# Fitting a nanobody to a G domain of Der

How does a binder cover hydrophobic side chains without stranding the charged groups beside them? That is the problem at this site on an EngA-type G domain of the GTPase Der from Mycobacterium tuberculosis. Tryptophan, leucine and alanine lie among acidic residues, which give up water reluctantly unless offered a polar partner. All structures and binding outcomes here are computed, and none has been measured.

Target sequence: PVVAVVGRPNVGKSTLVNRILGRREAVVQDIPGVTRDRVCYDALWTGRRFVVQDTGGWEPNAKGLQRLVAEQASVAMRTADAVILVVDAGVGATAADEAAARILLRSGKPVFLAANKVDSEKGESDAAALWSLGLGEPHAISAMHGRGVADLLDGVLAALPEVG

Starting nanobody: QVQLVETGGGLVQPGGSLRLSCTASGFTVNDFSMNWVRQAPGKGLEWLSGIKPRSDTTYYADSVKGRFTISRDNAKNTLYLQMNSLQPDDTAVYFCAKGGYYSGSEYPKYGPPIWGQGTQVTVSS

In silico complex, binder last:
């Protein structure tokens, strides 16, 4: 199963991906129909194997931030079994985050809203405000310190199809 | 099946009070993060308040802090929102919403958020 990670630059997306991977050597998987603008890694969590897809970390210039994140969400919609949308809780929901949320809502795939950079009680209220994106309960995390990441992954893996 | 039913809305004059109720079936409200969200006419969703599972810990948006109080009655499996000092800007449809972040058996997944049809609150002179 494939878990895509979507988010604006500087929301802590790469830090979260590294935390999920445990800073182990990444293995890039070649998924048919996948473009060069994404990278896939093998991941293991509580004995369960899955692939992490880091979307849109490649996209350079010319396009607006909202379009960039919307493109990440669109790729995730086509290629992943579940999606993590990463938002900076301190900044709150931006137009780019809202655009991505709208695309992901229409996809029918499990979407988990990760409210990153939550290191205080005020930050937890900031994370809760992200309910406004319509994606359900924001998962308050700190990718830098590893706080909340385990609970997020437990939820994501519970939503994935089992290999039967 | 999981179901949430909101009641208690209505027409109230500015400065008035209402208590909203959200009765849950199919799950135990104490085991989940429970939240109130509203949607004013022509506007997006606005989170108002939440209460943590198995805890007295509550959270409020700045816009309602001091005026609204969230609470839970576990015997009735019901969530409440006491709303005081209501103003015309509080006019909206109010929804309760089940979060999925309890370390038990159920996690949120993509799809329509789990909440009911909502209850209309109208604040008008």
């Amino acid at each position: 199963p494939v878990v895509a990670v979507v988010g604006r630059p500087n929301v802590g997306k790469s830090t979260l991906v590294n935390r999920i991977l445990g800073r182990r050597e990444a293995v890039v998987q070649d998924i048919p129909g996948v473009t060069r603008d994404r990278v896939c890694y093998d991941a293991l969590w509580t004995g369960r194997r899955f692939v992490v897809q880091d979307t849109g970390g490649w996209e350079p210039n010319a396009k607006g931030l909202q379009r960039l994140v919307a493109e990440q969400a669109s790729v995730a919609m086509r290629t992943a079994d579940a999606v993590i949308l990463v938002v900076d809780a301190g900044v709150g929901a931006t137009a780019a985050d809202e655009a991505a949320a709208r695309i992901l809502l229409r996809s029918g795939k499990p979407v988990f809203l990760a409210a990153n950079k939550v290191d205080s009680e005020k930050g937890e209220s900031d994370a809760a405000a992200l309910w406004s994106l319509g994606l359900g309960e924001p998962h308050a995390i700190s990718a830098m310190h590893g706080r909340g990441v385990a609970d997020l992954l437990d939820g994501v893996l519970a939503a994935l199809p089992e290999v039967g | 099946q999981v179901q949430l039913v909101e009641t208690g809305g209505g027409l109230v004059q500015p400065g008035g009070s209402l208590r909203l109720s959200c009765t849950a079936s199919g799950f135990t409200v104490n085991d989940f993060s429970m939240n109130w969200v509203r949607q004013a006419p022509g506007k997006g969703l606005e989170w108002l308040s939440g209460i943590k599972p198995r805890s007295d810990t509550t959270y409020y948006a700045d816009s309602v802090k001091g005026r609204f109080t969230i609470s839970r009655d576990n015997a009735k499996n019901t969530l409440y929102l006491q709303m005081n000092s209501l103003q015309p800007d509080d006019t909206a449809v109010y929804f309760c919403a089940k979060g999925g972040y309890y370390s038990g058996s159920e996690y949120p997944k993509y799809g329509p958020p789990i909440w009911g049809q909502g209850t209309q609150v109208t604040v008008s002179s």

Numbering runs sequentially along each chain and follows no antibody scheme. Each variant is made from the best design so far, the baseline, and compared with it.

## CDR3 near target Trp131 and Glu137

We begin with A97Y+K109I. Binder Ala97 rests against target Trp131, while binder Lys109 has no lasting contact. Predicted call: greatly reduced binding. No reliable binding arrangement emerges. Tyrosine may be too large for the space beside Trp131, although the two edits cannot be separated.

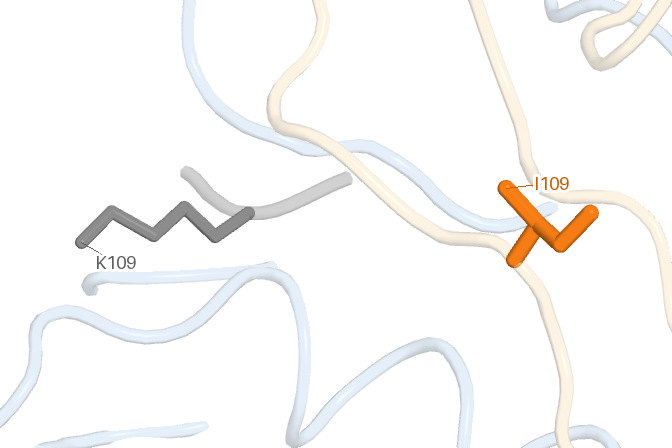
K109I, with the old binder laid onto the new pose and no target residue near enough to draw; close-ups show old side chains gray, new ones orange and target residues blue. These views use one predicted model apiece and draw its polar contacts as dashes; the description keeps to bonds found in a majority of the models.

Next comes G100N+E106W+P112R. The backbone of binder Gly100 hydrogen-bonds to target Glu137, and binder Glu106 and Pro112 have no regular partners. This variant is predicted to bind more tightly than the baseline. Asn100 keeps the backbone bond and adds hydrogen bonding and packing with Glu137. Trp106 grazes target Asp154 and Ala158, Arg112 stays free, and a shift in pose brings binder Pro113 against target Leu135. The added contacts may help, as may a less negative loop near an acidic surface. All three edits are carried forward.

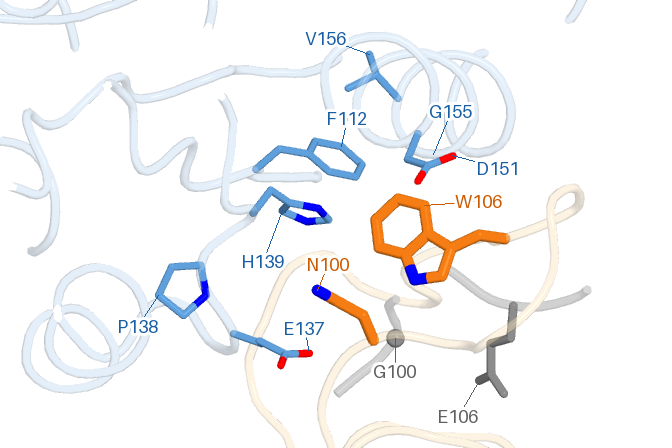
G100N and E106W, with target residues including Glu137, His139 and Asp151.

In W106G+G111A, both old contacts are light: binder Trp106 with target Asp154 and Ala158, and binder Gly111 with target Pro110, Val111 and Leu135. My read of the prediction is no real difference. Gly106 loses contact, while Ala111 meets target Phe112 and His139 in a shifted pose. New hydrogen bonds, from binder Ser105 to target Asp151 and from binder Tyr107 to the backbone of target Ala140, may offset any loss. The baseline stays.

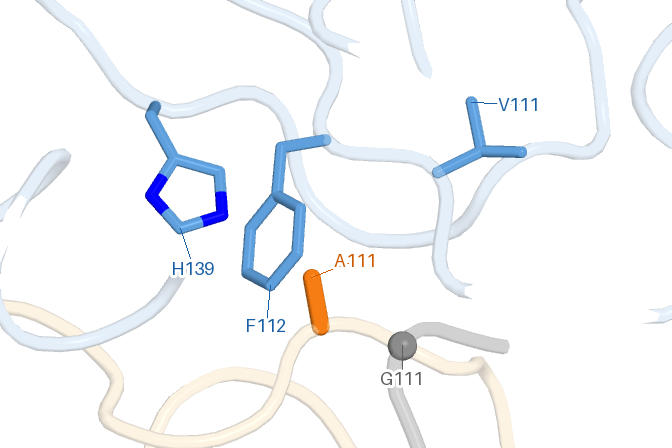
G111A beside target Val111, Phe112 and His139, with the old binder overlaid on the new pose.

Now take K98V+G99K+P108Q. Binder Lys98 and Gly99 brush target Trp131, Gly99 also brushes target Glu137, and binder Pro108 has no steady partner. Predicted affinity falls sharply relative to the baseline, and the binder finds no convincing placement. Lysine might seem a match for Glu137, but position 99 may lack room for it or need glycine's backbone freedom.

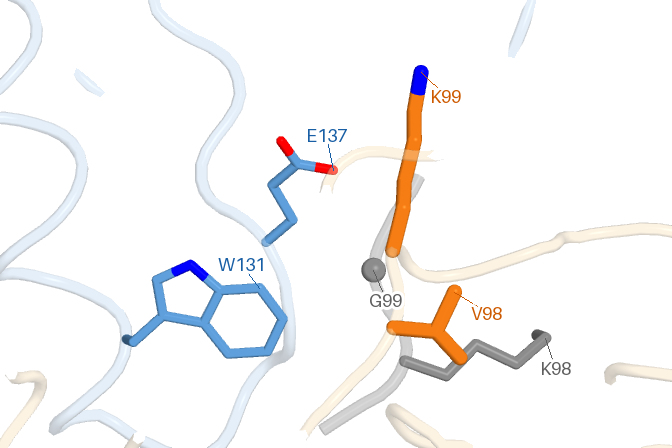
G99K and K98V with target Trp131 and Glu137.

## CDR3 along the target's strands and loops

G111F+P113W replaces binder Gly111, which skims target Pro110, Val111 and Leu135, and binder Pro113, which lies against target Leu135 and Gly136. Predicted call: much weaker binding. There is no dependable pose to inspect. Two large rings could crowd the surface, and removing both a glycine and a proline could reshape the loop.

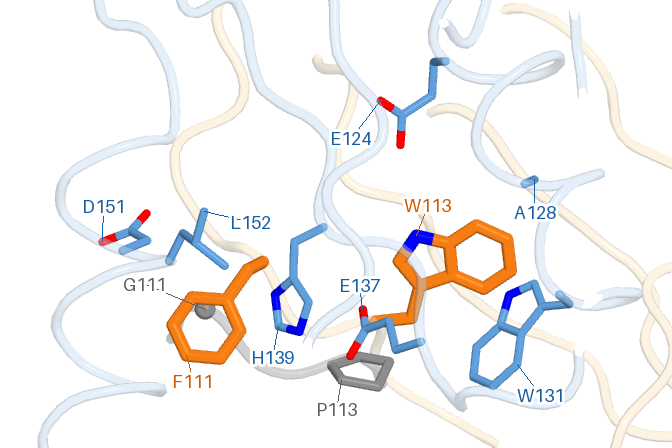
P113W and G111F, with the old binder overlaid on the new pose and target residues including Trp131, Glu137 and His139.

N100G+W106G removes the binder's asparagine side chain from target Glu137, and its tryptophan from the edge of target Asp154 and Ala158. The variant is expected to bind about as well as the baseline, which is retained. Gly100 still makes the backbone bond. Binder Trp115 leaves target Trp131, but binder Leu45 meets target Ser132 and binder Tyr110 bonds to the backbone of target Ala159. Neither removed side chain appears indispensable here.

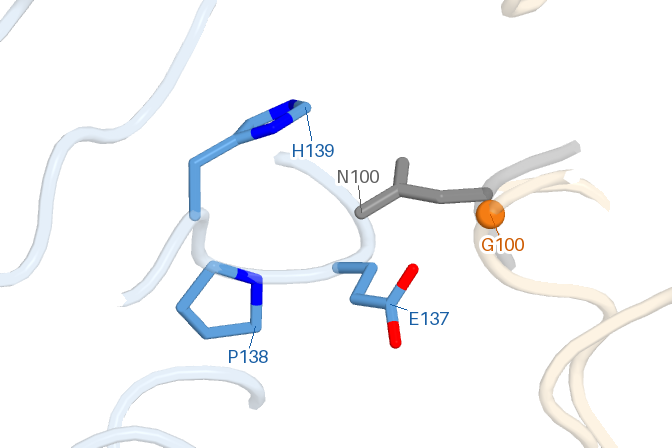
N100G with target Glu137, Pro138 and His139.

## The middle of CDR3 and the helix bearing target Ala158

W106G+Y107W+G111A alters three glancing contacts: binder Trp106 with target Asp154 and Ala158, binder Tyr107 with Ala158, and binder Gly111 around target Pro110. I read the prediction as a probable loss in affinity. Trp107 settles on target His139, Asp151 and Gly155, and Ala111 on Pro110. However, the pose moves, costing binder Asn100 a hydrogen bond and binder Pro113 its packing. Since W106G+G111A was neutral, Y107W is the likely cause, perhaps because seating its ring displaces other contacts.

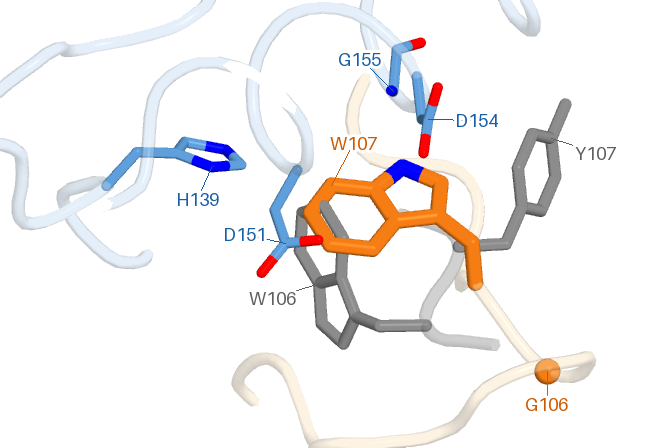
Y107W and W106G near target His139, Asp151, Asp154 and Gly155, with the old binder overlaid on the new pose.

W106G+P108G changes the same lightly engaged tryptophan together with binder Pro108, which has no consistent contact. Computed affinity probably decreases from the baseline. Gly106 is free and Gly108 just reaches target Gly155. The shifted binder gains a salt bridge from its Asp62 to target Lys122 but loses packing on target Glu137 and Leu135. Two glycines so close together may make the loop costlier to order.

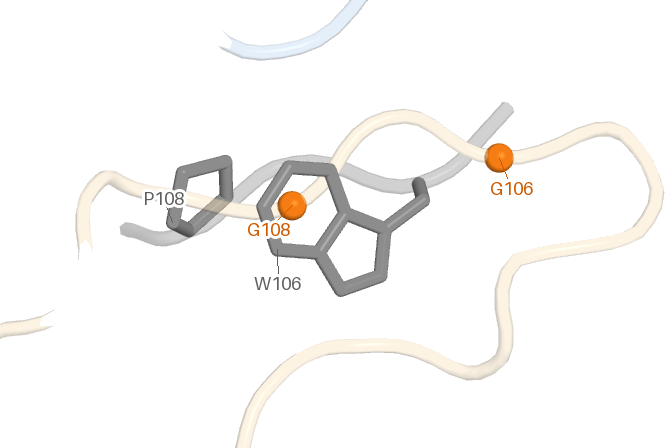
W106G and P108G, with the old binder overlaid on the new pose and no target residue near enough to draw.

Consider N100G+W106Y, where binder Asn100 holds target Glu137 and binder Trp106 grazes the helix. Predicted call: reduced binding. Tyr106 lies on target Ala158 and Ala159 in an altered pose, Gly100 keeps only its backbone bond, and binder Pro113 leaves target Leu135 and Gly136. Because N100G+W106G was neutral, tyrosine seems the poorer choice in this setting, possibly by drawing the loop out of position.

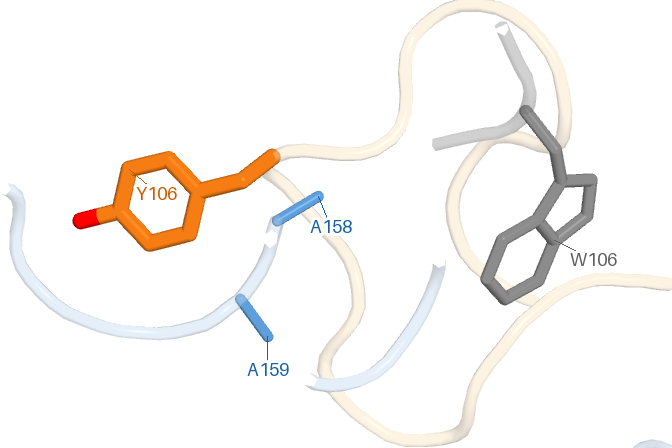
W106Y with target Ala158 and Ala159, the old binder overlaid on the new pose.

W106D+P108R puts charges in place of binder Trp106, at the fringe of target Asp154 and Ala158, and the unengaged binder Pro108. By prediction, this variant should match the baseline. Asp106 finds no partner, while Arg108 lies along Ala158 and forms a salt bridge with target Glu162. As the pose moves, binder Asn100 loses packing and a hydrogen bond to target Glu137. Gains and losses plausibly cancel, and the edits are not kept.

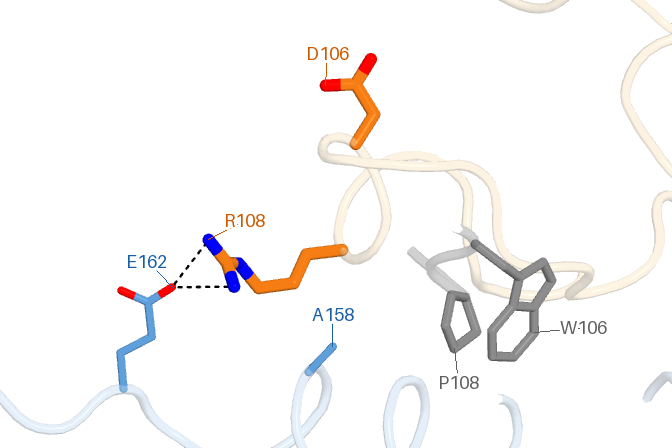
P108R and W106D with target Ala158 and Glu162, the old binder overlaid on the new pose.

N100G+G111A edits binder Asn100, bonded to target Glu137, and binder Gly111, close to target Pro110, Val111 and Leu135. My read is a predicted loss in affinity. Gly100 retains only the backbone bond, and Ala111 merely skims target Val111, Phe112, Leu135 and Gly136, though binder Tyr101 gains a hydrogen bond to target His139. Each edit was tolerated alongside W106G, and the contacts do not explain the difference.

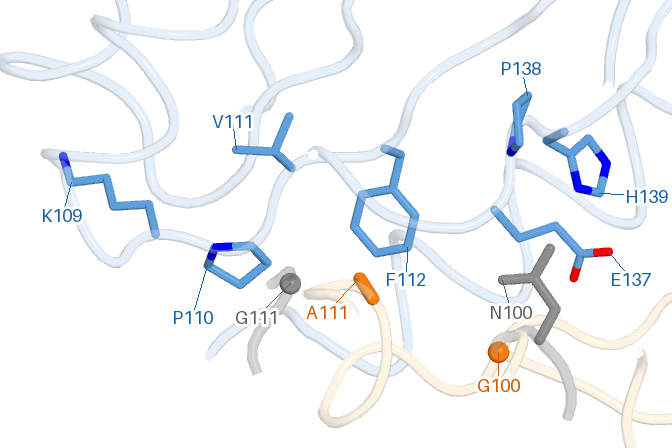
N100G and G111A, with target residues including Val111, Phe112 and Glu137.

Y102R+S105R changes two binder residues, Tyr102 and Ser105, that make no sustained contact. Predicted affinity increases over the baseline. Arg102 remains free, Arg105 only brushes target Asp154, and binder Asn100 even loses a hydrogen bond to target Glu137. Direct contacts explain little, so longer-range attraction to the acidic surface is a reasonable inference. Both edits join the baseline.

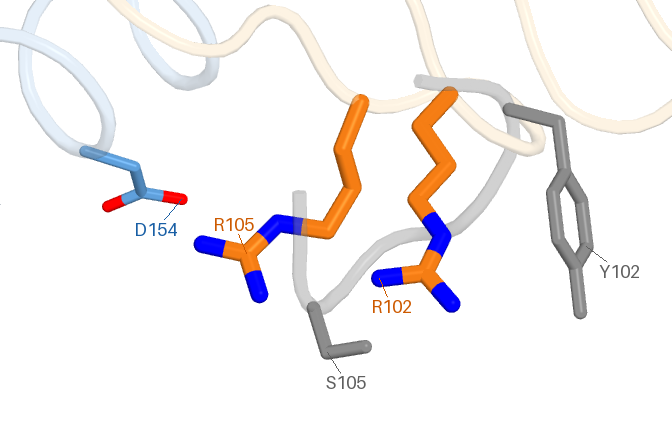
S105R and Y102R with target Asp154, the old binder overlaid on the new pose.

## Around target Glu124, Val111 and Trp131

In Y59M+K109F, binder Tyr59 of CDR2 starts out packed against and hydrogen-bonded to target Glu124, while binder Lys109 skims target Val111 and Phe112. The variant is expected to bind more tightly than the baseline. Met59 keeps the packing without the bond. Phe109 nestles among target Leu105, Val111, Gly134, Leu135 and Gly136, and its backbone hydrogen-bonds to that of Val111. Binder Arg105 and Trp106 also gain packing, while binder Pro108, Pro113 and Trp115 lose some. Covering a nonpolar patch with a ring is the likeliest benefit, though neither edit is tested alone. Both are carried forward.

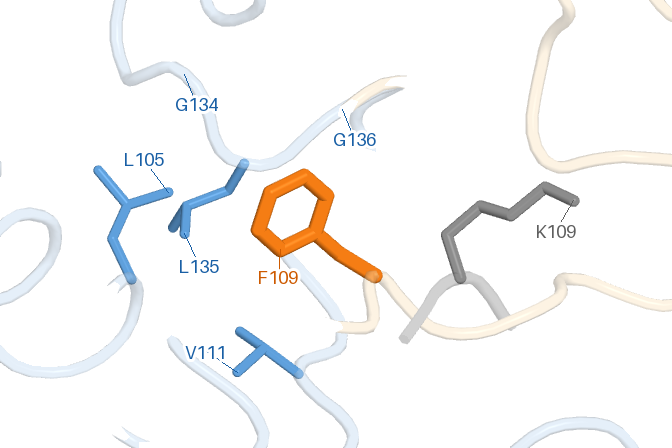
K109F with target Leu105, Val111, Gly134, Leu135 and Gly136.

N35Y+K52R+A97W replaces binder Asn35 and Ala97, both against target Trp131, and binder Lys52, which forms a salt bridge with target Glu124. Predicted call: a large drop in binding, with no trustworthy pose. As with A97Y, crowding around Trp131 is plausible, but a disturbed salt bridge could contribute.

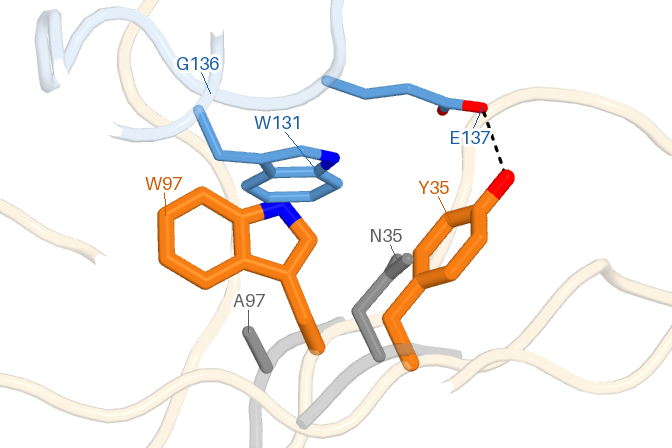
N35Y and A97W with target Trp131, Gly136 and Glu137.

## CDR3 beside target His139

G99F+W106H changes binder Gly99, at the edge of target Trp131 and Glu137, and binder Trp106, which now rests on target Glu137, Pro138, His139 and Asp151. This variant is predicted to bind far less tightly than the baseline, and its placement is unresolved. Both variants that enlarge Gly99 fare badly, suggesting a tight space, although neither isolates that edit.

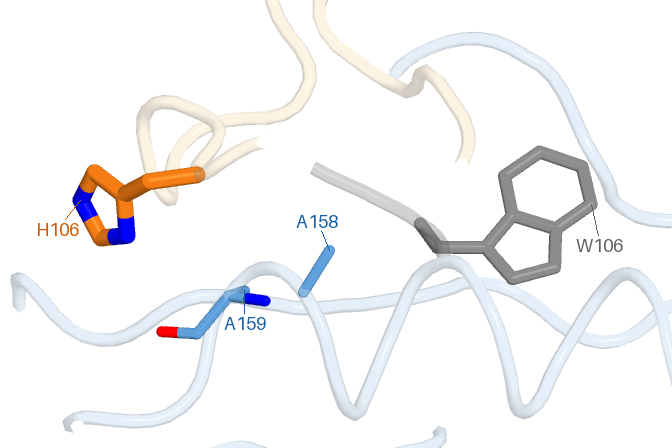
W106H with target Ala158 and Ala159, the old binder overlaid on the new pose.

W106Y+Y110N replaces that same tryptophan beside target His139, along with binder Tyr110, which lies on target Pro110. Modelled affinity is maintained at about the baseline level. In a shifted pose, Tyr106 covers target His139, Asp151, Leu152 and Gly155, while Asn110 only grazes target Pro110 and Ala159. Binder Tyr101 engages target Glu137 and His139, perhaps compensating for packing lost by binder Met59 and Arg105. The baseline stays.

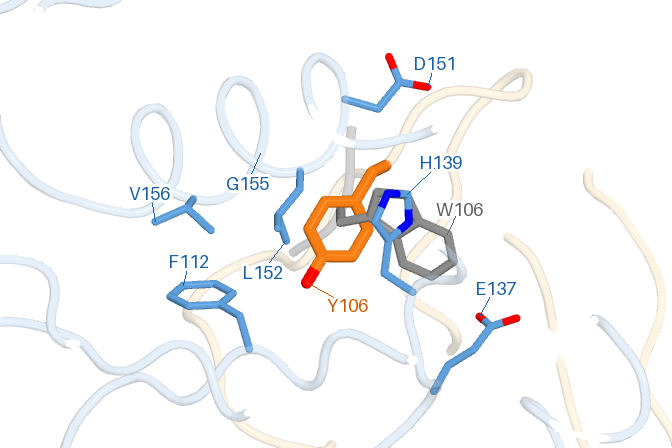
W106Y, with target residues including His139, Asp151, Leu152 and Gly155.

## The whole interface

The best design carries Y59M+G100N+Y102R+S105R+E106W+K109F+P112R. It is predicted to bind far better than the starting nanobody, with moderate confidence in the modelled interface.

Final sequence: QVQLVETGGGLVQPGGSLRLSCTASGFTVNDFSMNWVRQAPGKGLEWLSGIKPRSDTTMYADSVKGRFTISRDNAKNTLYLQMNSLQPDDTAVYFCAKGNYRSGRWYPFYGRPIWGQGTQVTVSS

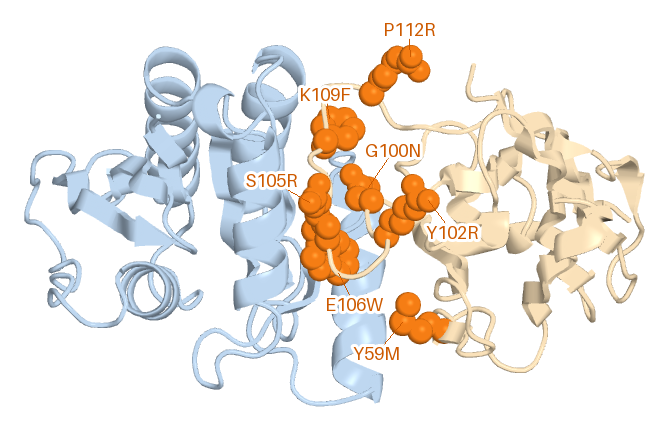
The final complex, with the target pale blue, the binder pale orange and side chains that differ from the start as orange spheres.

The predictions favor a binder that cradles target Trp131 with its Asn35, Val37, Trp47 and small Ala97. They favor polar partners for the glutamates: binder Lys52 for target Glu124, and binder Ser33 and Asn100 for target Glu137. Binder position 109 appears to suit a hydrophobic ring beside target Val111 and Leu135, and a more positive CDR3 accompanies predicted gains even without new salt bridges. Binder position 106 accepts several side chains, depending on the accompanying edits.

The predictions argue against bulk at binder positions 97 and 99, against large rings at 111 and 113 together, and more tentatively against glycines at both 106 and 108. Each of these warnings rests on combined edits. New contacts alone are a poor guide at this site, because a loop that moves to make them often gives up others.